# Reshaping a minibinder for a Myrnavirus resolvase

A tyrosine on a strand of the Myrnavirus Holliday junction resolvase offers a binder both a ring to lean on and a hydroxyl to bond with. Nearby runs a helix with a largely hydrophobic face. This was the site for a 63-residue, three-helix minibinder.

Target sequence: MANPNGRKGSSFERLEADYFKENWPDAAAEFIDRQVKVGSRDVGDLANVRLGKHKIAVELKNVRGMNLAGWVKEAQEEAQNLDAIAGIVVHKRVKHGKPGEQYLTMTVDDLINIIHAARSTQ

Starting binder: MDLEDKEKEALAITADNPELAELVEQFVAVTKEIEENGASKETIKEMHDLIRQILEILKKLQQ

Predicted complex (target, then binder):
């Protein structure tokens, strides 16, 4: 039985990483890939998601049932470990296999930090 | 942290872009709905759609 939280070999994680690589609006998007183990701290499921110099931690959830509060808390901890400006959650939807159709959530703090980062380079 | 205080901060940093400010206001409203009543399929979809629109505007502002 495959581990639904496994980071390697997961088809959902591979599809989502490829989608971010192709579509994320940043000059370094081509380096986005599935996160490999980095030390002992969890920093999310995708590597190299950024806005300029600013890192973003991304948690991918492919599990039954909704636990939004728990997932957001996990993403915030991963952002802290990564020294990122935001921690976002991508939710696999039942009967929706396309990576661009999955839902994305974040906190108001995440949004504020992203807006600051995007505007501070102007 | 009080969502009203966060809303004021978010609106202050978007004051020069009315379209962005409107989307941010809506994002905060959806966050309040989720906090009061829990997440639903509808509120999660709405949050996602707002995030997409906000990110698209931010991309345009980066030139």

The binder's first two helices gripped target Val108, Ile112 and Ile115, while its third crossed the strand from that tyrosine, Tyr103, to Thr105. All structures and verdicts on binding here are computed, and none was checked by experiment.

A script chose the mutations, and each step was compared with the reference, the best design so far. Mutated residues are always the binder's, and the partners they touch are the target's.

Step 1. Ile13→Leu, Leu20→Ile, Ala39→Val and Ile51→Leu came first. Ile13 had rested on target Ile112, Ile115 and His116, Leu20 had grazed Arg119, Ala39 had met Leu68, and Ile51 had covered Leu104 through Met106. The set was predicted to weaken binding sharply. No reliable complex emerged, so the contacts could not explain why.

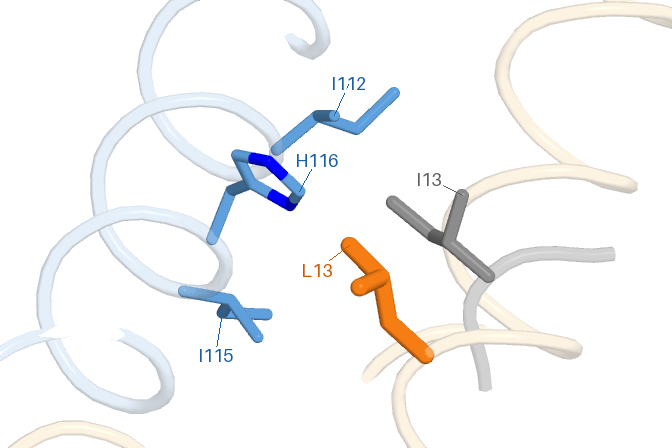
Ile13→Leu beside Ile112, Ile115 and His116, with the old side chain gray, the new one orange and target residues blue. These views use one predicted model apiece and draw its polar contacts as dashes; some don't hold up in repeat predictions, and the text doesn't count them.

Step 2. Asp16→Phe replaced a salt-bridge partner of target Arg119, Met47→Thr shortened a side chain lying on Thr105, and Gln62→His altered one brushing Ala118 and Gln122. Predicted binding weakened. The placement was uncertain, though losing the charge pair may have contributed.

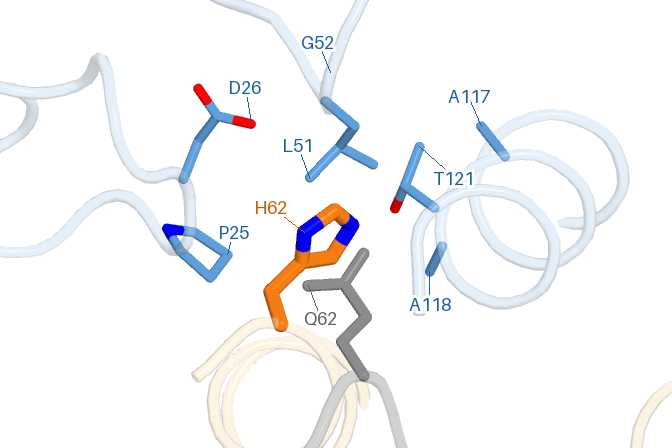
Gln62→His near target Pro25, Asp26, Ala118 and Thr121.

Step 3. Leu3→Phe, Leu55→Phe and Gln62→Arg came next. Leu3 had leaned on target Val108, while in the third helix Leu55 had skimmed Ile114 and Gln62 had only brushed Ala118 and Gln122. The trio was predicted to strengthen binding greatly and became the reference. Phe55 nestled against Trp24, Leu104, Met106 and Ile114. Arg62 formed a salt bridge with Asp26 and hydrogen-bonded to Thr121 and the backbones of Pro25 and Ala118. Phe3 hardly reached Val108, so the gain probably came from the ring filling a hydrophobic patch and the arginine reaching polar partners, though neither was tested alone.

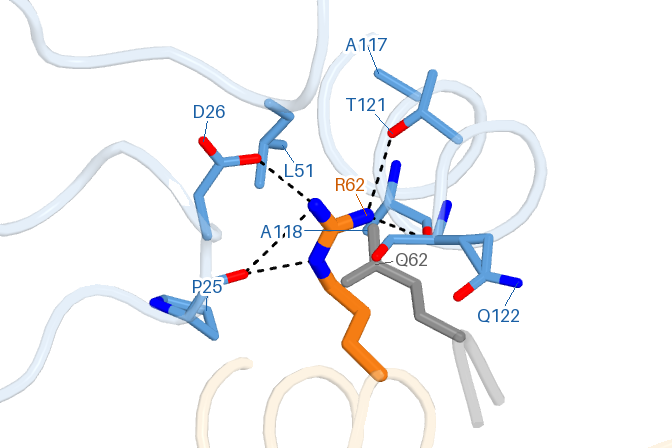
Gln62→Arg among target Pro25, Asp26, Ala118, Thr121 and Gln122.

Step 4. Glu9→Trp, Ile34→Val and Lys45→Arg changed residues that had lain against target Ile112, grazed Leu68 and rested on Tyr103, respectively. The model predicted much weaker binding. Trp9 added His116, but Val34 lost contact, Arg45 scarcely met Tyr103, and binder Phe27 left Met106. Those scattered losses may have outweighed the added ring.

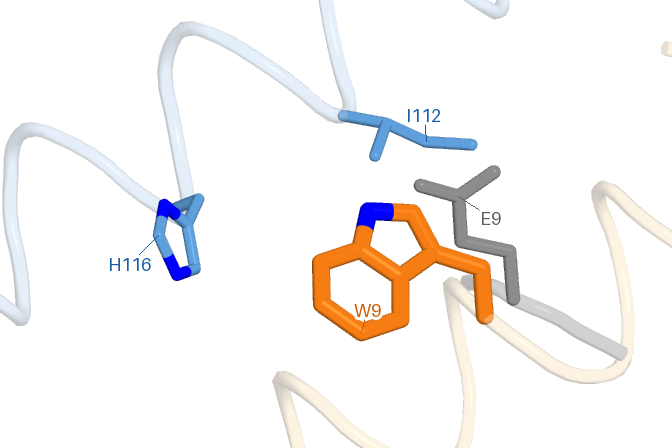
Glu9→Trp beside target Ile112 and His116.

Step 5. Phe3→Pro and Val28→Ile altered a slight and a firmer contact with target Val108, and Asp16→Pro replaced the loop residue paired with Arg119. Together they were predicted to weaken binding substantially. Ile28 kept its contact and Pro3 had none, while Pro16 touched Arg119 without a salt bridge. The missing charge and proline's constrained backbone were plausible costs.

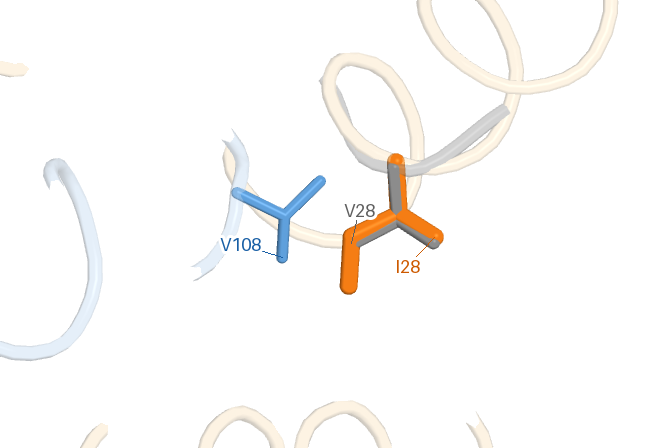
Val28→Ile next to target Val108.

Step 6. Ile44→Val, Met47→Gln and Phe55→Arg all fell in the third helix, where Ile44 had covered target Met66 and Tyr103, Met47 had met Thr105, and Phe55 had filled the Trp24 patch. Predicted binding fell steeply. Val44 lost Met66, Gln47 only skimmed the strand, and Arg55 left the patch, barely reaching Tyr19. Smaller or more polar side chains apparently covered this greasy surface poorly.

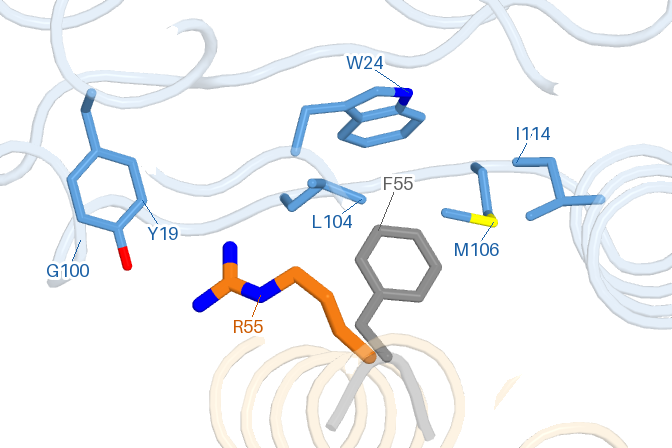
Phe55→Arg near target Tyr19, Trp24, Met106 and Ile114.

Step 7. Val28→Ala and Met47→Lys changed contacts with target Val108 and Thr105, while Phe55→Leu and Arg62→Gln restored the starting residues by Trp24 and Asp26. This was predicted to weaken binding severely. No dependable pose was found, but the result fitted the idea that Phe55 and Arg62 mattered.

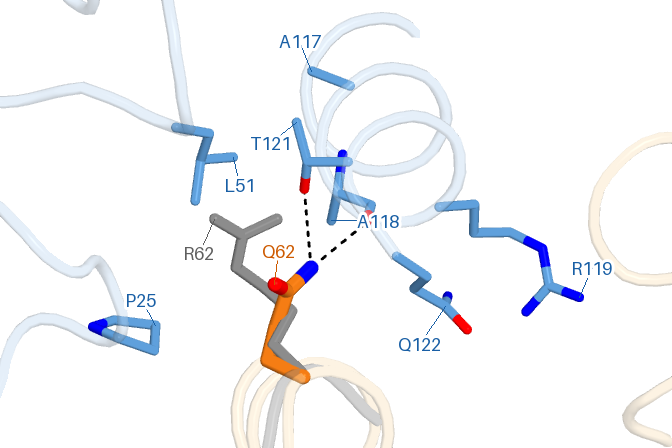
Arg62→Gln near target Pro25, Ala118 and Thr121.

Step 8. Ile13→Glu, Met47→Thr and Leu58→Met replaced side chains lying on target Ile112 and Ile115, on Thr105, and on Ile115 and Ala118, respectively. Weaker binding was predicted. Glu13 hydrogen-bonded to His116 but abandoned both isoleucines, Thr47 only grazed Leu104, and Met58 added Ile114. The new bond probably did not repay the lost hydrophobic cover.

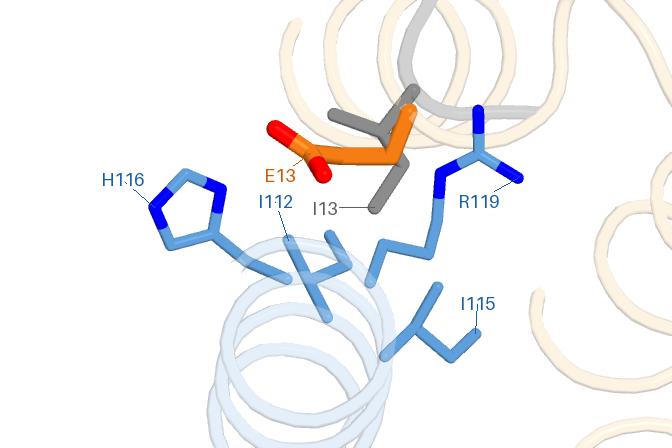
Ile13→Glu with target Ile112, Ile115, His116 and Arg119.

Step 9. Ala10→Lys, Ile51→Leu and Arg62→Leu altered a small contact with target Ile112, the cover over Leu104 through Met106, and the polar network around Asp26. They were predicted to weaken binding markedly. Lys10 added Val108, and binder Leu51 traded Thr105 for Leu111. Leu62 still touched Pro25 and Ala118, but its side chain could form no polar bonds, a likely cost.

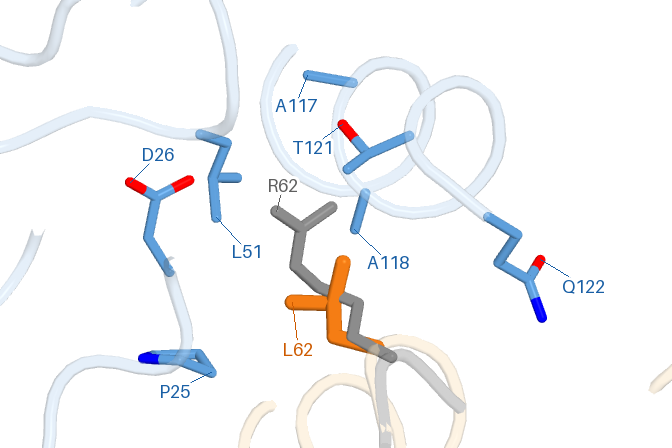
Arg62→Leu beside target Pro25, Asp26 and Ala118.

Step 10. Phe27→Ser removed a ring spanning target Met106 through Val108 and Leu111. With it came Ala39→Leu, close to Leu68, Ile51→Leu, over the strand, and Leu58→Met, on Ile115 and Ala118. The prediction was for far weaker binding. No pose could be trusted, though serine could hardly have filled the ring's space.

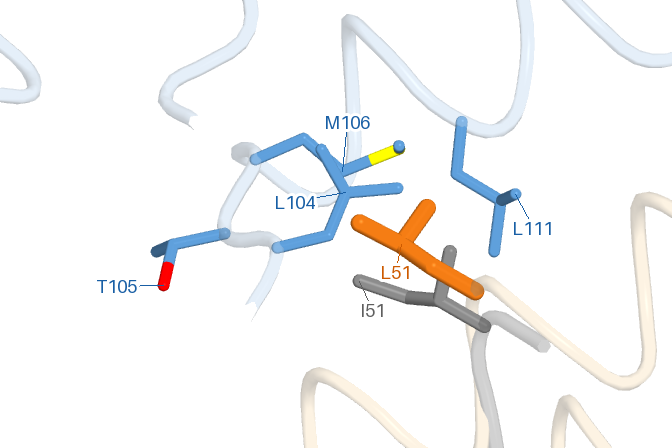
Ile51→Leu, overlaid on the earlier design's pose, with target Leu104, Thr105, Met106 and Leu111.

Step 11. Ile13→Leu, Ile44→Gln and Arg62→Gln changed residues on target Ile112 and Ile115, on Met66 and Tyr103, and opposite Asp26. Binding was predicted to weaken considerably. Leu13 shifted to Ile115 and His116, and Gln44 kept its neighbours. Gln62 still hydrogen-bonded to Ala118 and Thr121 but lost the salt bridge and Pro25, suggesting that arginine's charge and reach counted.

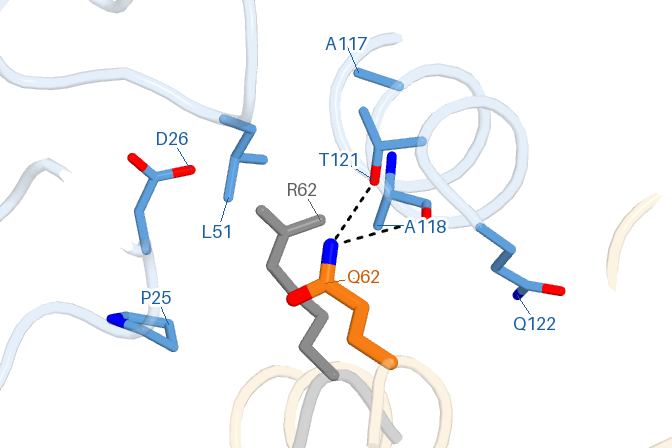
Arg62→Gln with target Asp26, Ala118 and Thr121.

Step 12. Ala10→Ile and Ile44→Trp enlarged side chains against target Ile112 and against Met66 and Tyr103. Leu20→Ile altered a faint contact with Ile115, and Arg62→Met replaced Asp26's partner. A large loss of binding was predicted. Without a credible complex, crowding and the missing charge remained guesses.

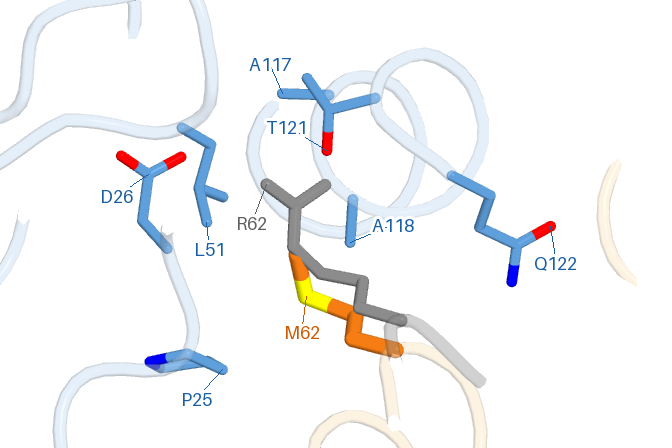
Arg62→Met near target Pro25, Asp26 and Thr121.

Step 13. Leu20→Trp, Phe55→Trp and Arg62→Met changed residues that had grazed target Ile115, filled the Trp24 patch and bonded around Asp26. These were predicted to weaken binding greatly. Trp20 settled on Ile115, but Trp55 touched only Trp24 and Pro25, perhaps too bulky for phenylalanine's place. Met62 kept some packing and none of the polar bonds.

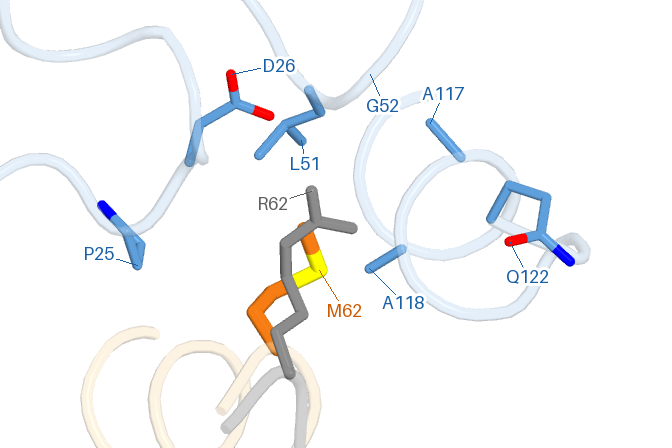
Arg62→Met beside target Pro25, Asp26, Leu51 and Ala118.

Step 14. Ile44→Val, Met47→Thr and His48→Met reworked the face over the strand. Ile44 had touched target Met66 and Tyr103, Met47 had touched Thr105, and His48 had leaned on Tyr103 while hydrogen-bonding to the Gln102 backbone. Predicted binding declined. Val44 moved to Leu68, Thr47 lost contact, and Met48 kept Tyr103 without the bond, which probably loosened the hold on the strand.

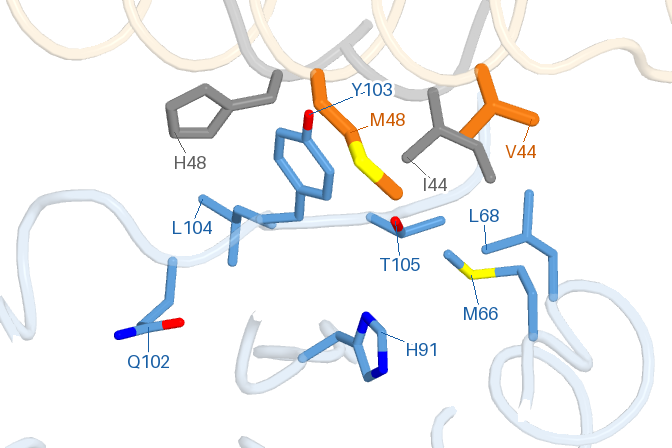
His48→Met and Ile44→Val near target Met66, Leu68, Gln102 and Tyr103.

Step 15. Glu9→Asp, Lys45→Leu, Ile51→Leu and Arg62→Ile replaced residues meeting target Ile112, Tyr103, Leu104 through Met106, and the Asp26 loop, respectively. The combination was predicted to weaken binding heavily. Asp9 barely reached Ile112, Leu45 kept Tyr103, and binder Leu51 again swapped Thr105 for Leu111. Ile62 retained only Pro25 and Ala118, once more implicating the lost polar network.

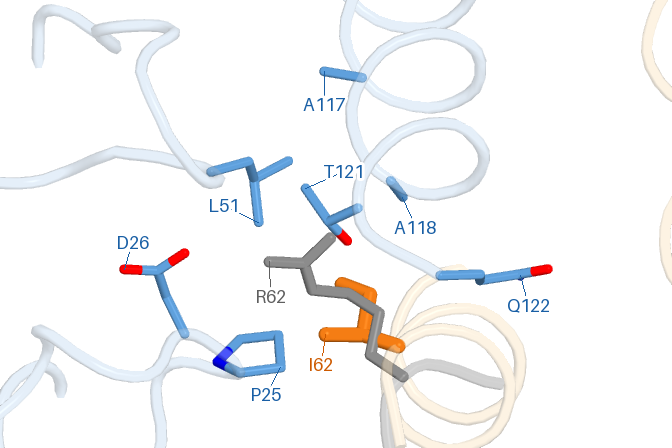
Arg62→Ile beside target Pro25, Asp26 and Ala118.

Step 16. Ile13→Leu, Ala39→Pro, Lys41→Glu and Glu56→Ala came together. Ile13 had rested on target Ile112 and Ile115, Ala39 had grazed Leu68, and the other two had no lasting partners. The set was predicted to strengthen binding and became the reference. Glu41 formed a salt bridge with Arg93 and a hydrogen bond with Tyr103. Pro39 settled on Leu68, Leu13 added His116, and Ala56 stayed out of contact. Placing an acid opposite Arg93 plausibly helped, although no mutation was isolated and Leu13 had also appeared in designs that fared poorly.

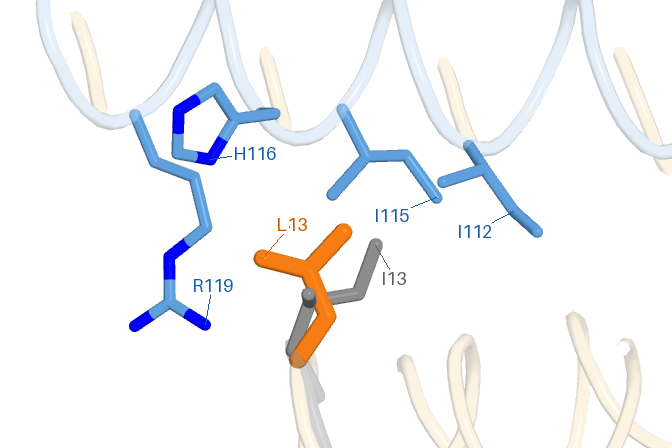
Ile13→Leu with target Ile112, Ile115, His116 and Arg119.

Step 17. Leu13→Met and Ile54→Phe changed residues on the target helix around Ile115. Ile44→Asp put a charge where isoleucine had met Met66 and Tyr103, and Arg62→Met removed the one facing Asp26. Much weaker binding was predicted. The model found no convincing pose, leaving the cause unresolved.

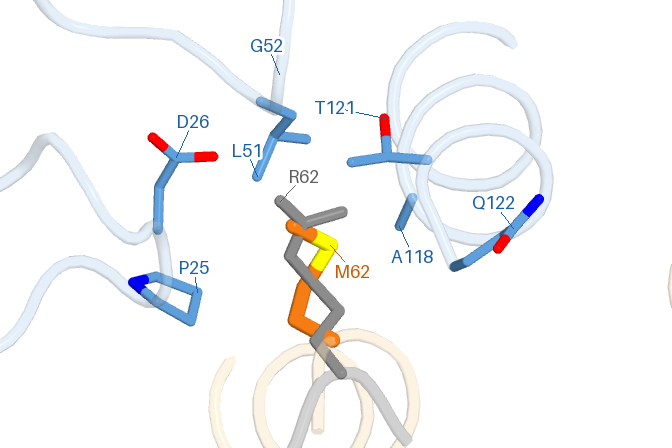
Arg62→Met near target Pro25, Asp26, Ala118 and Thr121.

The best design came from step 16, carrying its mutations together with those of step 3. It had a confidently modelled interface and was predicted to bind far more strongly than the start.

Final binder: MDFEDKEKEALALTADNPELAELVEQFVAVTKEIEENGPSEETIKEMHDLIRQIFAILKKLRQ

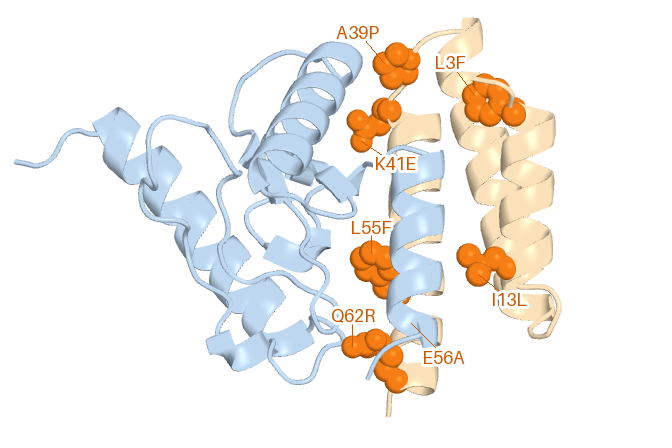
The final complex, with the target pale blue, the binder pale orange and side chains that differ from the start as orange spheres.

For this target, the predictions favored a hydrophobic centre with charge pairs at its edges. Binder Phe27, Val28, Ala10, Leu13, Ile54 and Leu58 covered the target helix from Val108 to Ala118, while Ile44, Met47 and Ile51 lay along the strand, with His48 bonding to the target backbone there. Phenylalanine at binder position 55 suited the patch by target Trp24. Around the rim, the favored pairs were binder Arg62 with target Asp26, Glu41 with Arg93, Asp16 with Arg119, and Lys6 with Asp109.

The predictions disfavored designs that removed the charge at binder position 16 or 62, replaced Phe27 or Phe55, made positions 44 or 47 smaller or more polar, or put leucine at 51. Because mutations always came in groups, these were patterns across designs, and no single residue's effect was established.